Target, a dehydrogenase from Sphingomonadales: MKKSLLICAMTALAFSSGASAARETVAQKGEARLAKMLEGRVAGEPRSCIPVMLSDRLQVIDQTAVVYDAGKTIYVARPQNPKSLDSDDILVIKRFGSELCKQDVIHTIDRTMGFMTGVIFLDDFVPYTKP

Starting nanobody, numbered sequentially: QVQLVESGGGLVQPGGSLRLSCAASRSISGFIYMGWYRQAPGKERESVASHVDDILTIYADSVKGRFTISRDNAKNTVYLQMNSLKPEDTAVYYCTTLEADEVEPSWGQGTQVTVSS

Predicted complex (target, then binder):
């Protein structure tokens, strides 16, 4: 009975304006991709820093998250400024040792034209493991 | 707070060459970004050439094959060699750098390049 209201909510969402729908579509695609990567995993305790041994396993999901797939554990950090997170940019991160920390300054550079596009600020890394 | 001082600008005829220099007040070997931007009157500032983390060199399409960015770590200096200059290259040229720990880039005061017959 209470769940039959889903049809009414769907009707309201069906008439979303194109601009709003486009923004939600990018975020929906990002969340869907992230959910697929985390399928079958459970969240652990958030951390400020994670071990990053292979930088080529660091991924950007547009407007959604920075993801480090360490195999057994997938670490996910969400940007405080999601619209600045663009997988087409070069991320430049200078670290000491093998750790990536949310307080590390992450610069973004346009891959095609080479201009500075900004800085990414991350929230905590959430580890996801299979039970 | 690195200080950047550009030099080498001037008046040159079309087809001519200029070499811009950008002297930094400290070592540039650890900089994650070094580049040249330019701004013509009435236009927005645009990126011309950049070194990203000493791995990538990126040029604007309008200058590819004519301009070359380079660096001399011993002199803490970044260069822009400009060949086959065109009137469209007339602008104030700015040197810019990013250090790893900085959120905002450092900028020089700019040097004027004028290409005119």

All structures and binding outcomes here are computed predictions, not measurements.

The first variant is Y33R+L56I+L98P. Binder Tyr33 lies against target Ile109 and Met116 and hydrogen-bonds to the Gly114 backbone, Leu56 grazes target Ile90, and Leu98 contacts target His107 and Met116. By the score it is far inferior to the start, and it cannot be reliably placed. Charge and proline probably suit this largely nonpolar patch poorly.

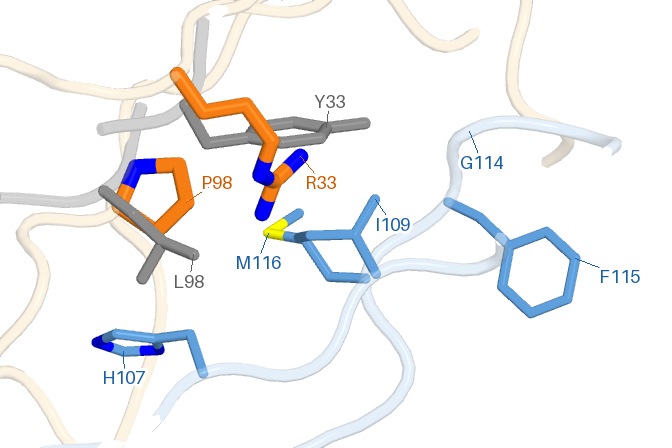
Y33R+L98P overlaid on the earlier pose near target His107, Ile109 and Met116, with old side chains gray, new ones orange and target residues blue. Dashes in these pictures mark polar contacts in a single prediction; the text counts only contacts that most of the models share.

I58F+E102L changes binder Ile58, which rests on target Met113 and Gly114, and Glu102, whose backbone hydrogen-bonds to target His107. The variant is superior by the score and becomes the running best. Phe58 also reaches target Thr112 and Leu102 keeps the bond, though binder Tyr37 loses target Phe115. The ring may cover the loop better, but either substitution could be responsible.

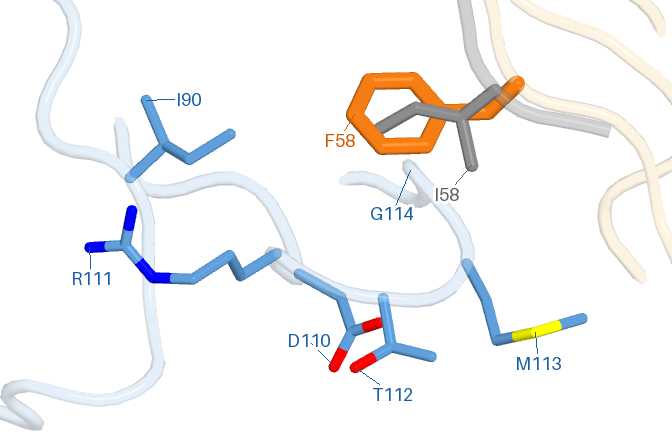
I58F beside target Thr112, Met113 and Gly114.

F58M+L98F replaces that ring and the leucine on target His107 and Met116. The score rates it inferior to the running best. Met58 trades target Thr112 for Arg111, while Phe98 adds target Val92 and Ile109. Binder Ile32 and Val52 lose target His107 and Ile109 respectively, suggesting that Phe98 crowds its neighbors.

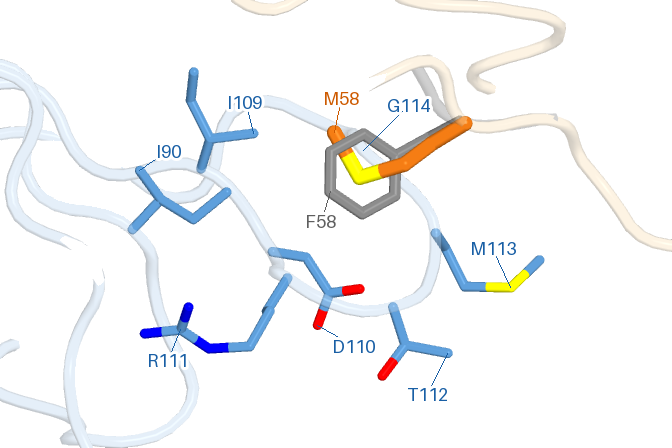
F58M near target Arg111 to Gly114, with the old binder overlaid on the new pose.

In S50N+A100L, the outgoing serine hydrogen-bonds to the target's Gly114 backbone and the alanine touches target Lys94. This pair is inferior by the score. Both interactions persist and binder Tyr37 regains target Phe115, so the contacts do not explain the decline.

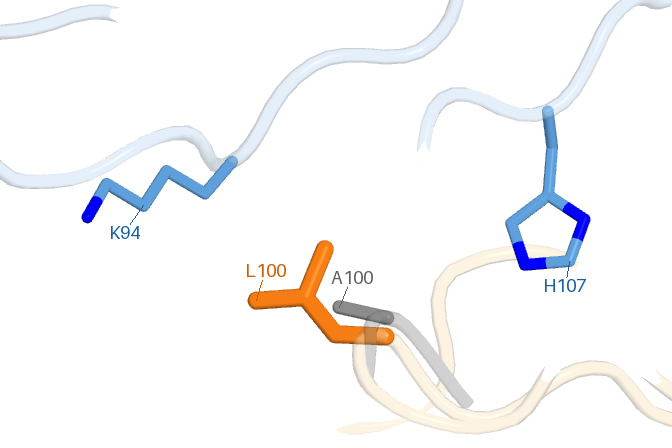
A100L beside target Lys94 and His107.

I32V+A100G+L102W alters Ile32, now against target Val92 and His107, Ala100 on target Lys94, and Leu102, backbone-bonded to target His107. Superior by the score, it becomes the running best. Val32 contacts target Val92 and Lys94, Gly100 only skims the surface, Trp102 keeps the bond, and binder Glu99 gains a backbone hydrogen bond to target Lys94. Smaller side chains may let CDR3 settle against the lysine, though no substitution is isolated.

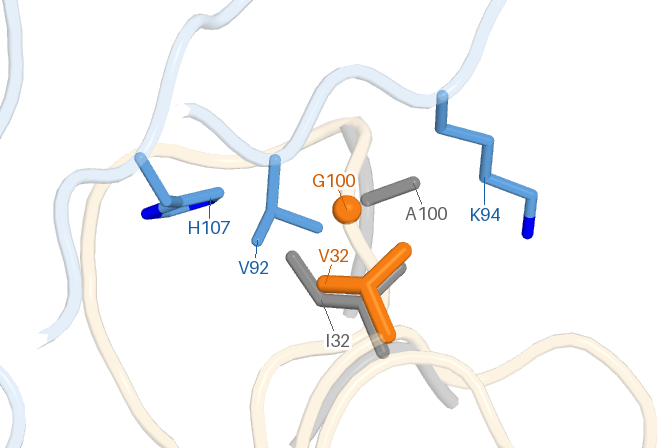
I32V+A100G among target Val92, Lys94 and His107.

Next is G30D+L56R+V103Q. Gly30 and Leu56 brush target Lys94 and Ile90 respectively, while Val103 nestles against target Val105, Val119 and Phe121. The result is inferior by the score. The binder docks differently, with Asp30 lacking stable contact, Arg56 hydrogen-bonding to the target's Arg111 backbone, and Gln103 pairing backbones with target Ile93. These bonds apparently do not repay the lost hydrophobic packing.

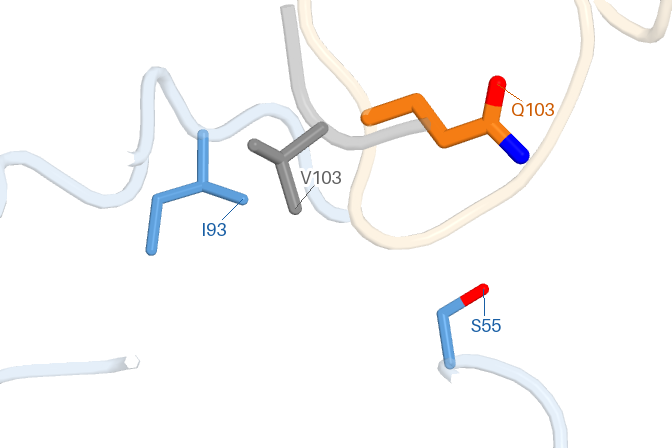
V103Q near target Ser55 and Ile93, with the old binder overlaid on the new pose.

G30D+M34V+E104S changes the glycine near target Lys94 and two binder residues without lasting target contact. By the score, it is inferior. Val34 and Ser104 remain unengaged, and Asp30 forms a salt bridge and backbone hydrogen bond with target Lys94. Binder Glu99 loses its bond to that lysine, so the two may compete.

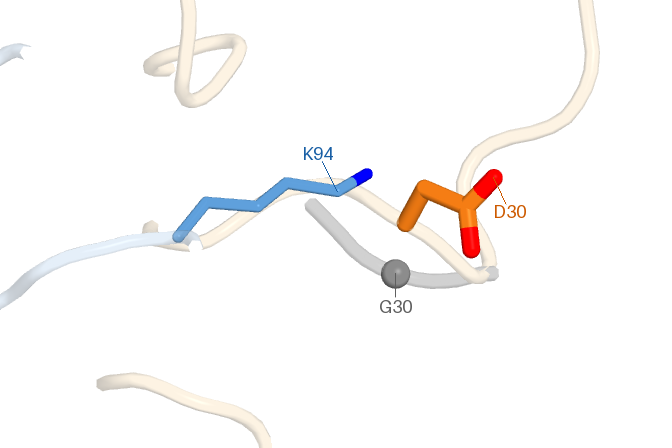
G30D beside target Lys94.

S50T+V52N+W102G replaces Ser50 and Trp102, hydrogen-bonded to target Gly114 and His107 respectively, and Val52, which leans on target Ile109. It proves far inferior by the score, with no dependable binding mode. Asparagine may be too polar for the isoleucine, and glycine may loosen CDR3.

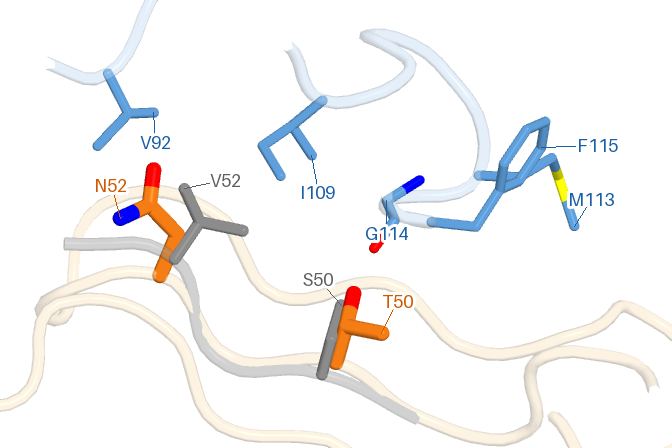
S50T+V52N overlaid on the earlier pose near target Ile109 and Gly114.

G30D+V103Q revisits the glycine by target Lys94 and the valine on target Val105, Val119 and Phe121. The score places it as inferior. Gln103 loses target Val119, and Asp30's backbone bonds to target Lys94 in place of Glu99's. Either loss could matter. The pose holds, implicating L56R in the earlier shift.

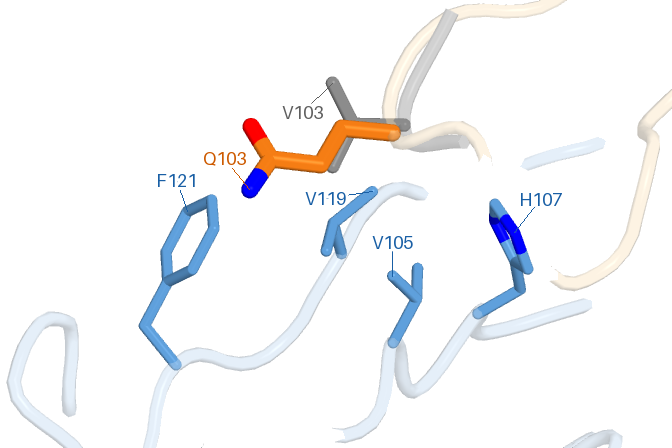
V103Q among target Val105, Val119 and Phe121.

G30Q+T96L changes the same glycine and Thr96, which sits against target Met116. This variant is far inferior by the score, and its placement is uncertain. Several binder side chains already surround the methionine, perhaps leaving no room for leucine.

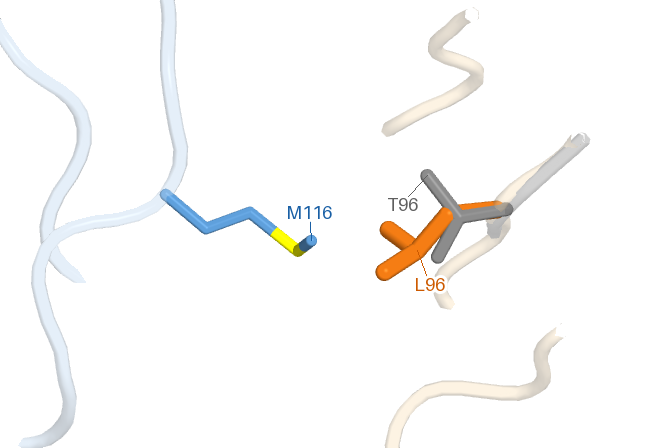
T96L overlaid on the earlier pose beside target Met116.

With G30S+Y33N, the glycine changes alongside the tyrosine that engages target Ile109, Gly114 and Met116. The outcome is far inferior by the score, and no convincing complex emerges. Both variants lacking Tyr33 fare this way, suggesting that its ring and hydroxyl matter, although it never changes alone.

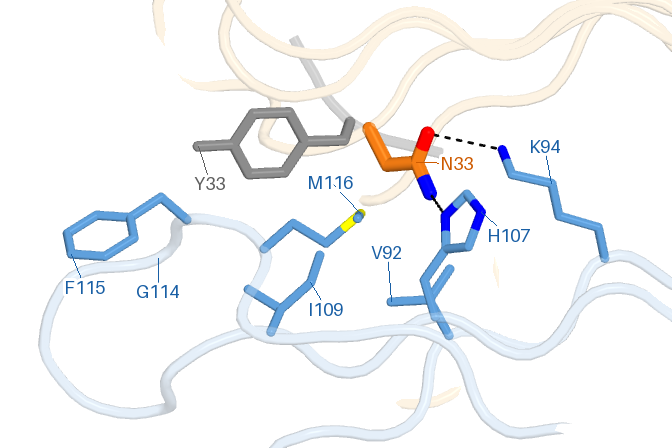
Y33N near target Ile109, Gly114 and Met116.

V32L+L98N+W102T alters Val32 on target Val92 and Lys94, Leu98 on target His107 and Met116, and Trp102, backbone-bonded to target His107. By the score it is far inferior, leaving no trustworthy contacts to read. Losing nonpolar cover over the methionine is one plausible cause.

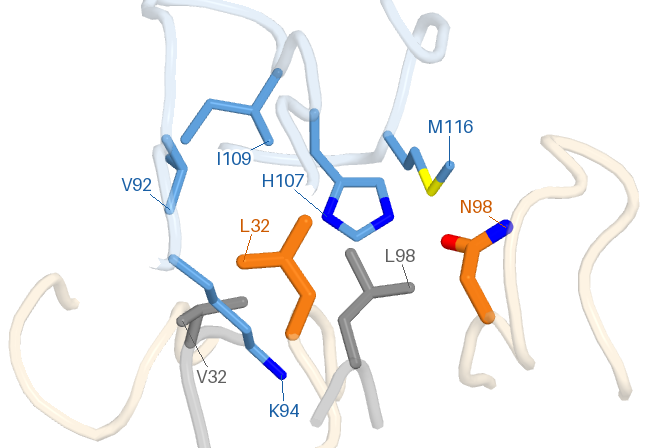
V32L+L98N near target Val92, His107 and Met116.

L56V+F58N+T96M replaces Leu56 near target Ile90, Phe58 on target Thr112 to Gly114, and Thr96 on target Met116. It comes out far inferior by the score. In an altered pose, Val56 skims target Arg111 and Thr112, while Asn58 bonds to the target's Thr112 backbone and still touches Met113 and Gly114. Met96 merely grazes target Ile109, again suggesting that extra bulk does not fit beside target Met116.

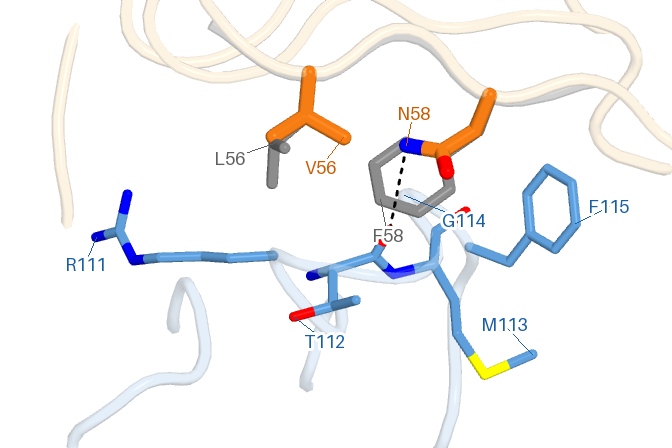
L56V+F58N near target Arg111 to Phe115, with the old binder overlaid on the new pose.

In S50Q+D101M, the original serine bonds to the target's Gly114 backbone and the aspartate lightly touches target Lys94 and Val105. The score marks it far inferior, and the binder's position is unresolved. Every variant enlarging Ser50 loses ground, hinting at tight space, though each carries other substitutions.

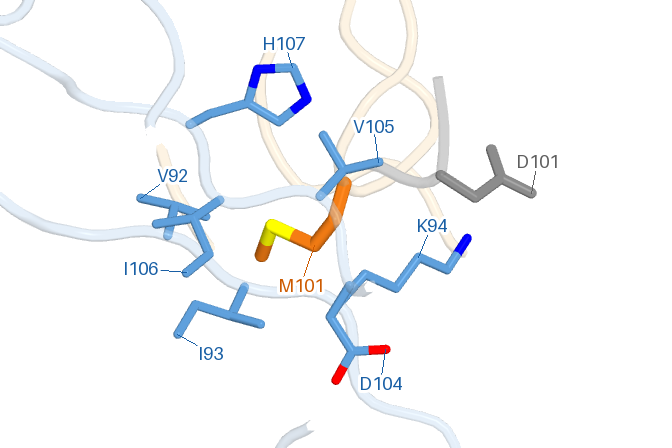
D101M overlaid on the earlier pose near target Lys94 and Val105.

F58Y+D101G+W102E changes that aspartate, the ring on target Thr112 to Gly114, and the tryptophan backbone-bonded to target His107. It is far inferior to the running best by the score. Tyr58 and Glu102 preserve their positions' contacts, Gly101 brushes target Val105, and binder Tyr33 gains target Phe115. Binder Glu99 loses its bond to target Lys94, possibly reflecting a looser CDR3, but the contacts hardly explain so large a drop.

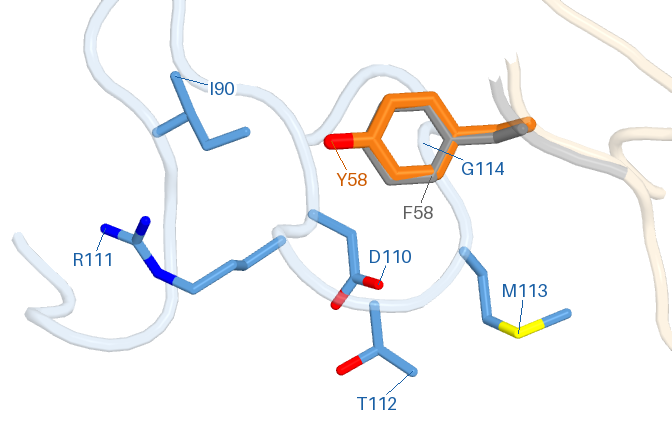
F58Y beside target Thr112, Met113 and Gly114.

The overall best carries I32V+I58F+A100G+E102W. It is far superior to the start by the score, and its interface is predicted with moderate confidence.

Final sequence: QVQLVESGGGLVQPGGSLRLSCAASRSISGFVYMGWYRQAPGKERESVASHVDDILTFYADSVKGRFTISRDNAKNTVYLQMNSLKPEDTAVYYCTTLEGDWVEPSWGQGTQVTVSS

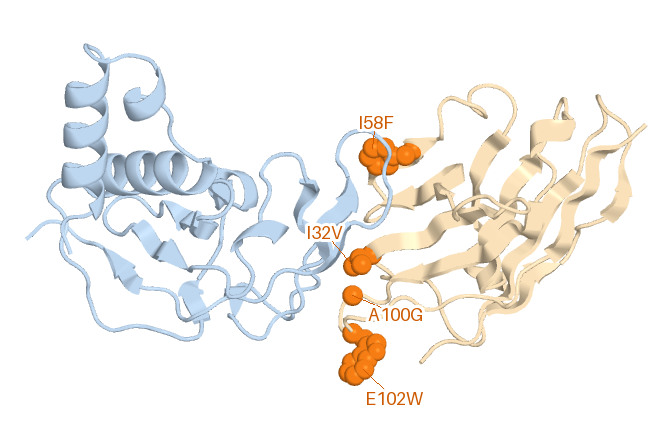
The final complex, with the target pale blue, the binder pale orange and side chains that differ from the start as orange spheres.

The predictions favor a binder that encloses target Met116 with Tyr33, Tyr37, Thr96, Leu98, Pro105 and Trp107, keeping position 33 aromatic, 96 compact and 98 aliphatic. They favor phenylalanine at 58 over the target's Thr112 to Gly114 loop, a small hydrogen-bonding residue at 50, and nonpolar residues at 52 and 103, facing target Ile109 and the Val105, Val119 and Phe121 patch respectively. Small residues at 32 and 100, with tryptophan at 102, accompany CDR3 backbone bonds to target Lys94 and His107. Substitutions come in groups, so these preferences are inferences, but the predictions argue against bulk at binder positions 50 and 96, polar replacements at 33, 52, 98 and 103, and aspartate at 30.